Designing a minibinder against a Chromatiaceae NlpC/P60 domain-containing protein

Target sequence: MLMLVSGCSGVGSREDGGDAGRRADLVLAGLSLIGSPYVYGGESPREGFDCSGLTFYAHHRVGVSIPRTAKAQKKASRPIPIDRLRSGDMVFFKTAPGVYHVGLMVDRERFVHASSSRSRVRLARLNTPYWRAHYLGAGTYLN

Starting binder: DDDEDDDEEDDDDERDRRREREDEEDERIIILLRKFYEKALNQKSPRKAIKLVLKAFKELLKFLARNPGRSPYVAEAFLYWVRELLRKRRALQQ

Backbone model:
Amino acid sequence: MLMLVSGCSGVGSREDGGDAGRRADLVLAGLSLIGSPYVYGGESPREGFDCSGLTFYAHHRVGVSIPRTAKAQKKASRPIPIDRLRSGDMVFFKTAPGVYHVGLMVDRERFVHASSSRSRVRLARLNTPYWRAHYLGAGTYLN
Amino acid sequence: DDDEDDDEEDDDDERDRRREREDEEDERIIILLRKFYEKALNQKSPRKAIKLVLKAFKELLKFLARNPGRSPYVAEAFLYWVRELLRKRRALQQ
């Protein structure tokens, strides 16, 4: 059906609505995936997602190409100071030595991410002891 | 890169437990609204598609009545899916 996951062309054209519209669509793309299963290496609704696969897929839905791994996503992103963090920005964590994690902010307090411990895409709050302790920085591929 | 998540529960603080329940409720309504959208998109009959949108709207209103002052993005997600439904159904009817 025309509503298939590829409802957009493979290469997104520039929209006249500007970056504000793209940012809103990025956030909604991420929210629409809540409940999807966590799958290591996953990057699609059919198979499920790991943390960077979720952000990879959501960005591609709005015509933005980003690296596949969380570490590479942080490295190539434009850094955002925590006091300027807003919906649509990515938040990065180091959850263990050599273990990186990423989520997508949906409002001022919460981000969506593929959670291995909860086995699904879910909401989480940035200002909590666990996520605060592992916070590595924020970044964006928009604007 | 290894993508692992070790999310410890905040069960010793009533404020943290309430926030977790709120987030889980938001997740459930978002999943429900998405399922209504998907069902409505697959309906060939415009009347049946509208009926599904109205059912989704009723669920949204029940959620908002139980959760005054909650973040508006649940309502925004509903409106987004209504707009997407209208856009895609017009394309399918061409």
């Amino acid at each position: 059906m025309l509503m298939l996951v590829s409802g957009c062309s493979g290469v997104g054209s520039r929209e006249d609505g500007g970056d504000a519209g793209r940012r809103a669509d990025l956030v909604l793309a991420g929210l629409s995936l809540i409940g999807s299963p966590y799958v290591y290496g996953g990057e699609s609704p059919r198979e499920g997602f790991d943390c960077s696969g979720l952000t990879f897929y959501a960005h591609h839905r709005v015509g933005v190409s980003i690296p596949r791994t969380a570490k590479a996503q942080k490295k190539a992103s434009r850094p955002i100071p925590i006091d300027r963090l807003r919906s649509g920005d990515m938040v990065f964590f180091k959850t263990a030595p050599g273990v990186y994690h990423v989520g997508l902010m949906v409002d001022r307090e919460r981000f969506v991410h593929a959670s291995s411990s909860r086995s699904r895409v879910r909401l989480a709050r940035l200002n909590t002891p666990y996520w605060r302790a592992h916070y590595l920085g924020a970044g964006t591929y928009l604007n | 890169d290894d993508d692992e998540d070790d999310d410890e529960e905040d069960d010793d603080d009533e404020r943290d437990r309430r926030r977790e329940r709120e987030d889980e409720e938001d997740e459930r309504i978002i999943i429900l609204l998405r399922k209504f959208y998907e069902k409505a998109l697959n309906q060939k009959s415009p009347r049946k598609a509208i009926k599904l949108v109205l059912k989704a709207f009723k669920e949204l209103l029940k959620f908002l009545a139980r959760n005054p002052g909650r973040s508006p993005y649940v309502a925004e997600a509903f409106l987004y899916w209504v707009r997407e439904l209208l856009r895609k159904r017009r394309a399918l009817q061409q």

All structures and outcomes here are computed predictions, not laboratory measurements.

Variant 1. The starting binder serves as the current lead, and the swap is aspartate 2 to asparagine, in the N-terminal loop. Asp2 only grazes the target's Tyr40 and Gly98 to Tyr100. The variant ranks about the same and is not kept. Asn2 finds no lasting partner, so the charge here probably matters little.

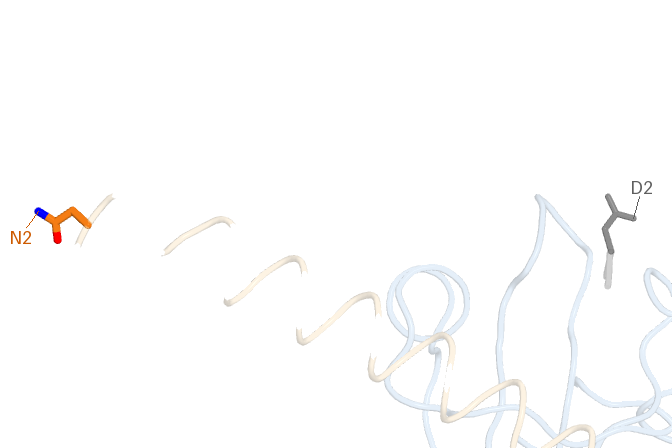
Aspartate 2 to asparagine, old binder overlaid on the new pose; old side chains are gray, new ones orange and target residues blue, though none is near enough here. Throughout, dashed lines are the polar contacts of just the one model drawn; a bond that most other predictions lack is treated as absent in the text.

Variant 2. Aspartate 3 to phenylalanine accompanies aspartate 5 to leucine, in helix 1. Asp3 contacts the target's Cys51 and Ser52, near the like-charged Asp50, while Asp5 rests on Ser116. The pair is predicted to be tolerated, without gain. Phe3 merely brushes the target and Leu5 stays on Ser116, so the added hydrophobic surface apparently finds little to bury against.

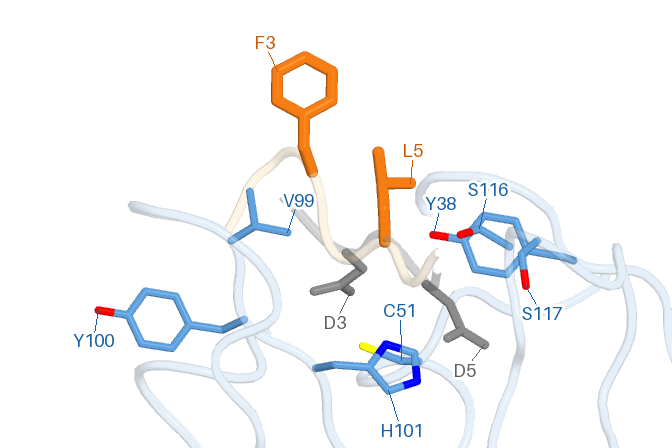
Aspartate 3 to phenylalanine and aspartate 5 to leucine, with target Cys51, Val99, Tyr100 and Ser116.

Variant 3. Aspartate 7 to glycine comes with isoleucine 31 to threonine, in helix 2. Asp7 skims the target's Ser117 and Tyr130; Ile31 lies against Ile34 and Gly35. This design ranks worse. Gly7 has no stable contact, and Thr31 hardly reaches the target. Shrinking a nonpolar contact is the likelier cause, though neither swap is tested alone.

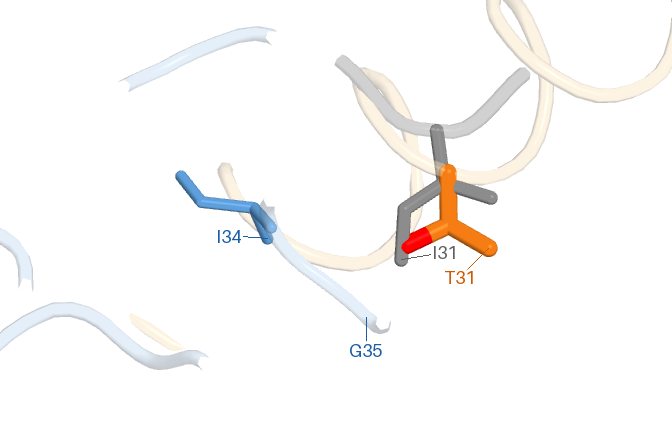
Isoleucine 31 to threonine, with target Ile34 and Gly35.

Variant 4. Glutamate 4 to asparagine replaces a helix 1 residue resting on the target's Val99. Predicted binding is essentially unchanged. The pose moves, Asn4 holds no contact, and the binder's Asp3 and Asp5 lose contacts too, suggesting that this end contributes little.

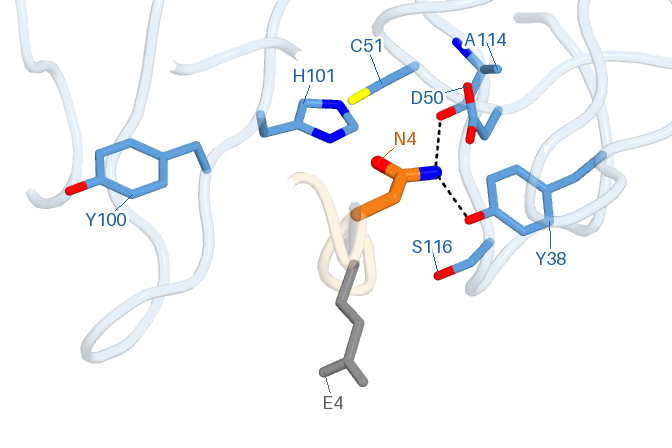
Glutamate 4 to asparagine, with target Asp50, Cys51, Tyr100 and Ser116.

Variant 5. Aspartate 2 to isoleucine joins glutamate 4 to glutamine, replacing the residues that graze the target's Tyr40 and rest on Val99, respectively. The ranking stays about level. Neither new side chain settles on the target, so neither acid seems necessary.

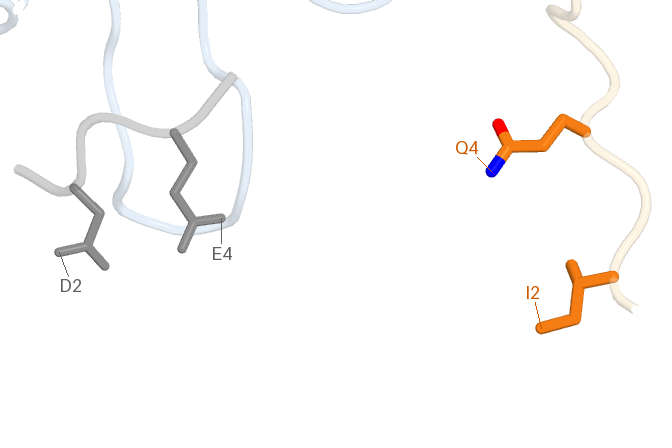
Aspartate 2 to isoleucine and glutamate 4 to glutamine, old binder overlaid on the new pose, with no target residue in range.

Variant 6. Aspartate 3 to asparagine is paired with alanine 77 to threonine, in helix 4. Asp3 sits near the target's Asp50, and Ala77 scarcely reaches Leu28. The variant is predicted to bind more tightly and becomes the current lead. Thr77 packs against the target's Leu31, plausibly filling space that alanine leaves empty. Asn3 touches little, and the binder's Glu4 takes over the spot near Asp50, so relief of repulsion is a less convincing explanation. The credit cannot be divided.

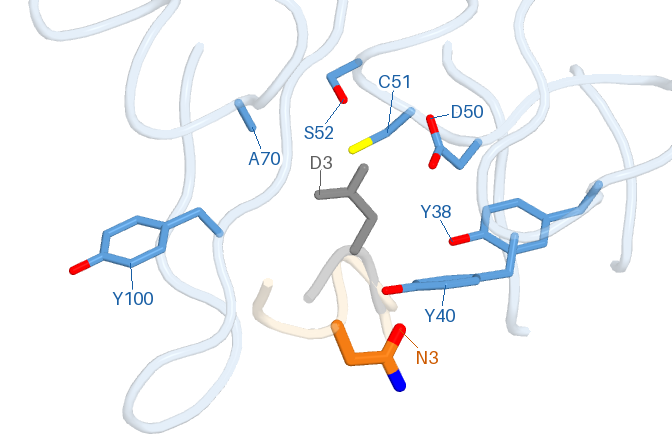
Aspartate 3 to asparagine, with target Asp50, Cys51, Ser52 and Tyr100.

Variant 7. The swaps are glutamate 8 to lysine, in helix 1, and aspartate 23 to glutamate, in helix 2. Glu8 pairs with the target's Arg122 and touches Tyr130 and Trp131; Asp23 forms salt bridges with Arg110 and Arg125. The combination ranks far worse. The pose shifts, Lys8 disengages, and Glu23 keeps the Arg125 bridge but loses that to Arg110. The longer acid may fit these arginines poorly, and Arg122 may repel the lysine.

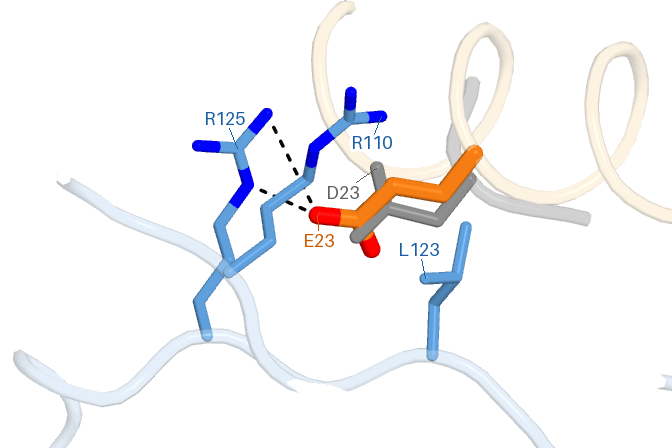
Aspartate 23 to glutamate, with target Arg110, Leu123 and Arg125.

Variant 8. Glutamate 8 to aspartate shortens the partner of the target's Arg122, while arginine 83 to threonine replaces a helix 4 residue paired with Asp25. Together they are predicted to weaken binding. The pose shifts and neither new residue holds a contact. Threonine lacks both the charge and the reach to pair with Asp25, a plausible cost, though position 8 may contribute.

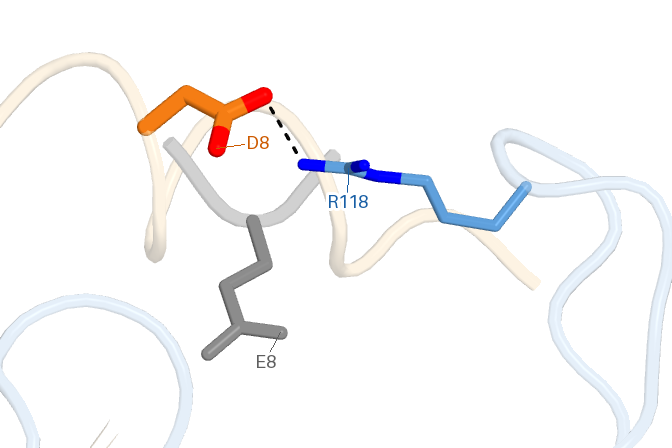
Glutamate 8 to aspartate, old binder overlaid on the new pose, with target Arg118.

Variant 9. Glutamate 4 to tyrosine comes with aspartate 7 to serine. In the current lead, Glu4 hydrogen-bonds to the target's Ser52, Ala70 and His101, and Asp7 to Tyr130. The design ranks much as before. Both positions let go as the pose shifts, and the binder's Glu27 gains a salt bridge with the target's Arg122. Helix 1 contacts appear easily replaced.

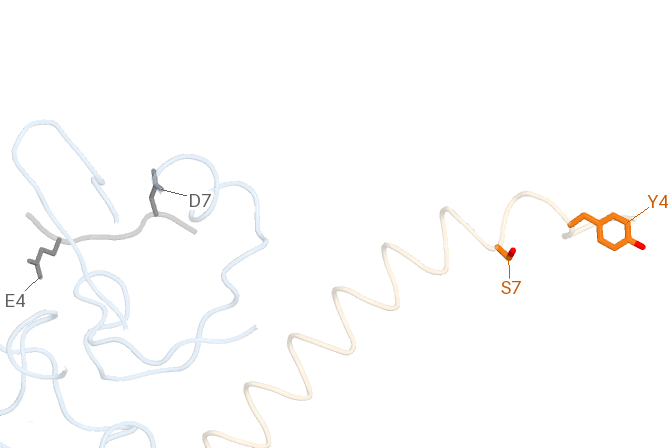
Glutamate 4 to tyrosine and aspartate 7 to serine, old binder overlaid on the new pose, with no target residue in range.

Variant 10. Glutamate 24 to tyrosine alters a helix 2 position with no regular target partner. The swap is predicted to be neutral. Tyr24 only grazes the target's Arg120, probably too peripheral a contact to help.

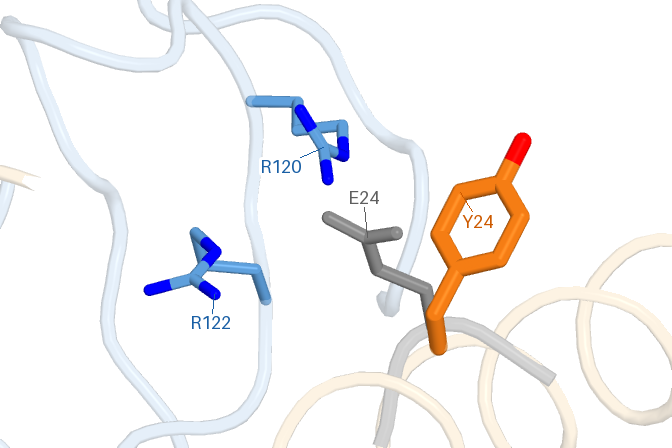
Glutamate 24 to tyrosine, with target Arg120 and Arg122.

Variant 11. Tyrosine 73 to methionine changes a helix 4 residue that lies against the target's Leu31 and Val106 and hydrogen-bonds to Arg110. This single swap is predicted to strengthen binding and is carried forward. Met73 still packs against Leu31 and Arg110, without the hydrogen bond. A slender, flexible chain may fit better than a rigid ring, although the contacts alone do not explain the gain.

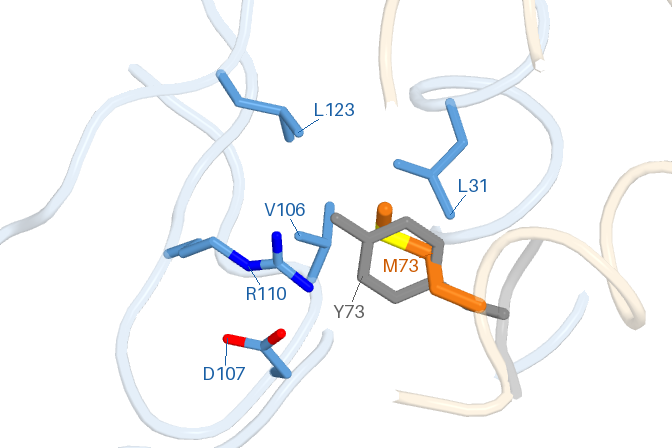
Tyrosine 73 to methionine, with target Leu31, Val106 and Arg110.

Variant 12. Glutamate 4 to asparagine is combined with glutamate 8 to alanine. Glu4 touches the target around Ser52, and Glu8 pairs with Arg122. Little changes in the ranking. Both positions disengage, and in the shifted pose the binder's Glu27 takes up Arg122. Glu8 thus looks dispensable, which points toward positions 23 and 83 in variants 7 and 8 without proving their role.

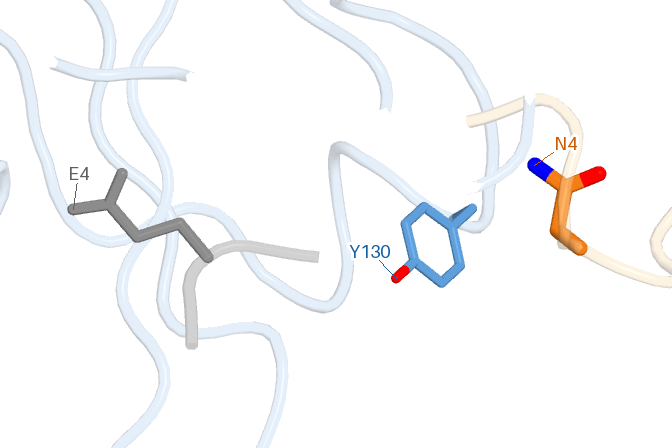
Glutamate 4 to asparagine, old binder overlaid on the new pose, with target Tyr130.

Variant 13. Aspartate 16 to glutamine lengthens a helix 2 residue that makes no consistent contact. The variant ranks alongside the current lead. The pose shifts, but Gln16 just skims the target's Thr128, apparently adding little.

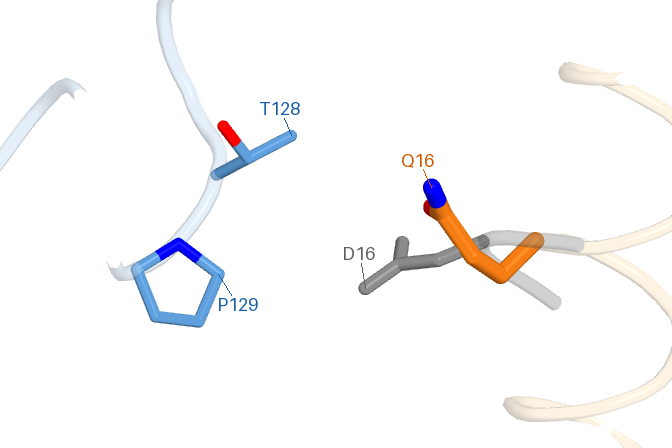
Aspartate 16 to glutamine, with target Thr128 and Pro129.

Variant 14. Aspartate 1 to phenylalanine replaces a residue near the target's like-charged Asp50, with its backbone hydrogen-bonded to Tyr40. No real change in binding is predicted. Phe1 keeps that bond and packs against Tyr40, Gly41 and Arg68, but a terminal residue may be too mobile to profit.

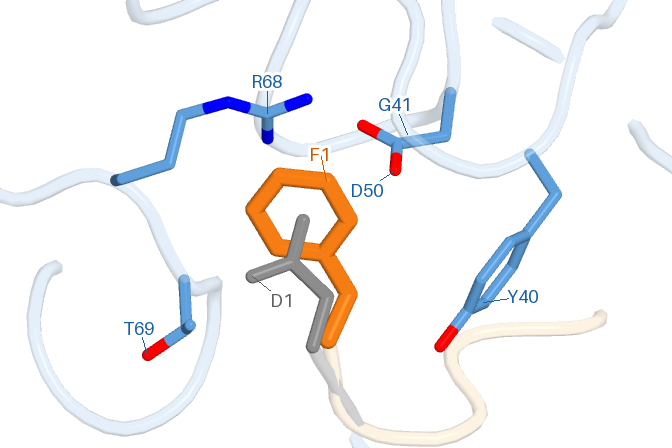
Aspartate 1 to phenylalanine, with target Tyr40, Gly41, Asp50 and Arg68.

Variant 15. Aspartate 7 to glycine accompanies arginine 17 to lysine, in helix 2. Asp7 hydrogen-bonds to the target's Tyr130, whereas Arg17 has no fixed partner. Both swaps together are predicted to be tolerated, with no benefit. Neither new residue engages the target. Since glycine is acceptable here, Thr31 looks the likelier liability in variant 3.

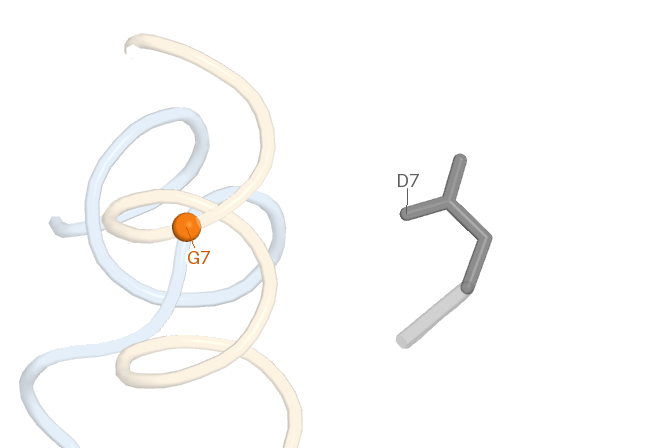
Aspartate 7 to glycine, old binder overlaid on the new pose, with no target residue in range.

Variant 16. Aspartate 6 to serine, in helix 1, joins arginine 34 to lysine, in helix 2. Asp6 hydrogen-bonds along the target's Ser115 to Ser117, and Arg34 to Ser36. The ranking holds steady. Ser6 detaches as the pose shifts, while Lys34 keeps the Ser36 bond, suggesting that either long, basic donor serves.

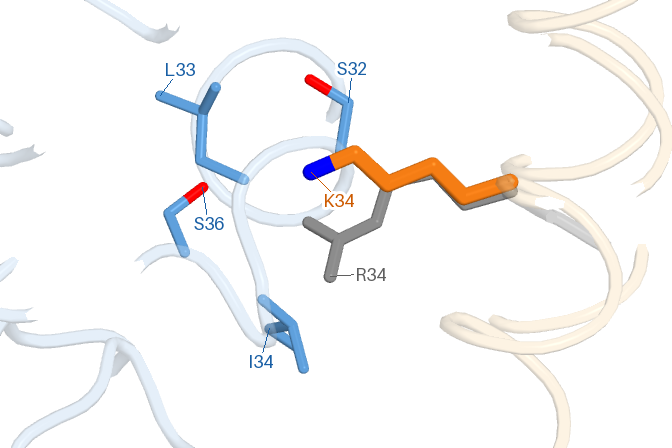
Arginine 34 to lysine, old binder overlaid on the new pose, with target Ser32, Leu33, Ile34 and Ser36.

Variant 17. Methionine 73 to arginine comes with glutamate 84 to asparagine, both in helix 4. Met73 rests on the target's Leu31 and Arg110, and Glu84 pairs with Arg61. The result ranks better and becomes the current lead. Arg73 packs against Val27 and Leu31 and hydrogen-bonds to the Val106 backbone, seemingly adding a polar tip to methionine's flexibility. Asn84 gives up the salt bridge, but in the shifted pose the binder's Arg87 leaves the like-charged Arg61, and its Glu76 and Thr77 meet the target's Leu28 and Ser32. Either swap could be responsible.

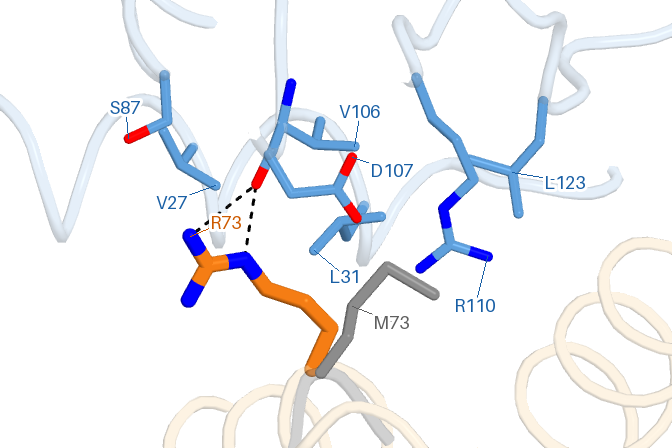
Methionine 73 to arginine, with target Val27, Leu31, Val106 and Arg110.

Variant 18. Arginine 19 to alanine is paired with arginine 34 to glutamate, both in helix 2. Arg19 lies against the target's like-charged Arg125; Arg34 hydrogen-bonds to Ser36 and the backbone of Leu33 and Ile34. The pair is predicted to be severely damaging, and no reliable bound arrangement emerges. Unlike lysine, glutamate cannot donate hydrogen bonds, a plausible cause, though losing Arg19 may also matter.

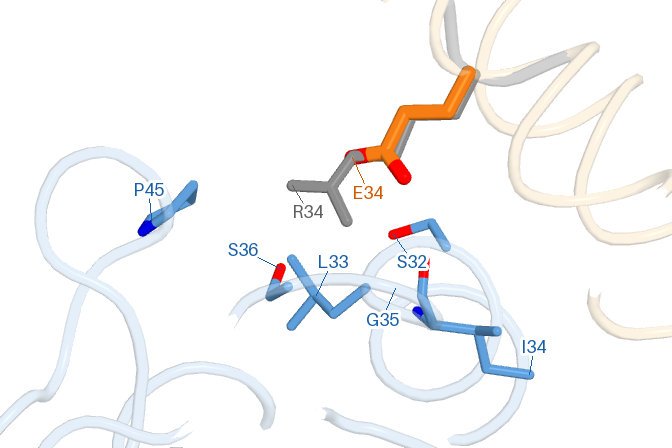
Arginine 34 to glutamate, variant overlaid on the earlier design's pose, with target Leu33, Ile34 and Ser36.

The best design is variant 17, which carries Asn3, Arg73, Thr77 and Asn84. It ranks far better than the start, and its interface is modelled with confidence.

Its sequence: DDNEDDDEEDDDDERDRRREREDEEDERIIILLRKFYEKALNQKSPRKAIKLVLKAFKELLKFLARNPGRSPRVAETFLYWVRNLLRKRRALQQ

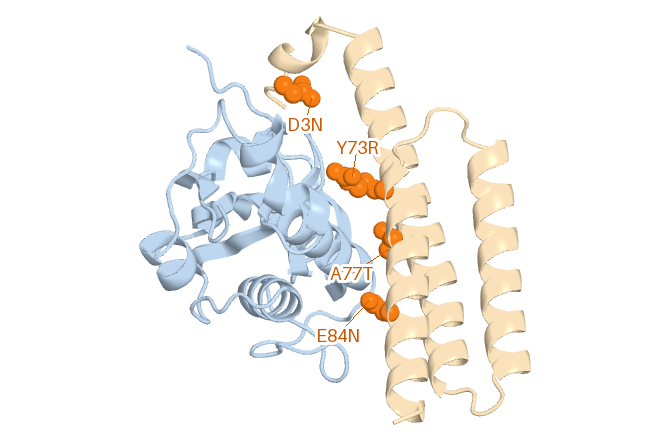
The final complex, target pale blue and binder pale orange, with side chains that differ from the start as orange spheres.

The predictions favor an interface carried by binder helices 2 and 4. On helix 2, acidic Asp23, Asp26 and Glu27 meet the target's Arg110, Arg125 and Arg120. Nonpolar Ile30 and Ile31 cover the target's Ile34, and position 34 suits arginine or lysine as a donor to Ser36.

On helix 4, they favor a long, flexible side chain at 73, over the target's Leu31. Glu76, Thr77, Tyr80 and Trp81 line the target helix from Leu28 to Ser32, and Arg83 pairs with Asp25.

Changes to avoid, each seen only alongside another swap, are lengthening Asp23, making Ile31 smaller and polar, removing Arg83, and placing an acid at 34 while removing Arg19. Swaps confined to the N-terminal loop and helix 1 bring no predicted gain, even where their contacts look extensive.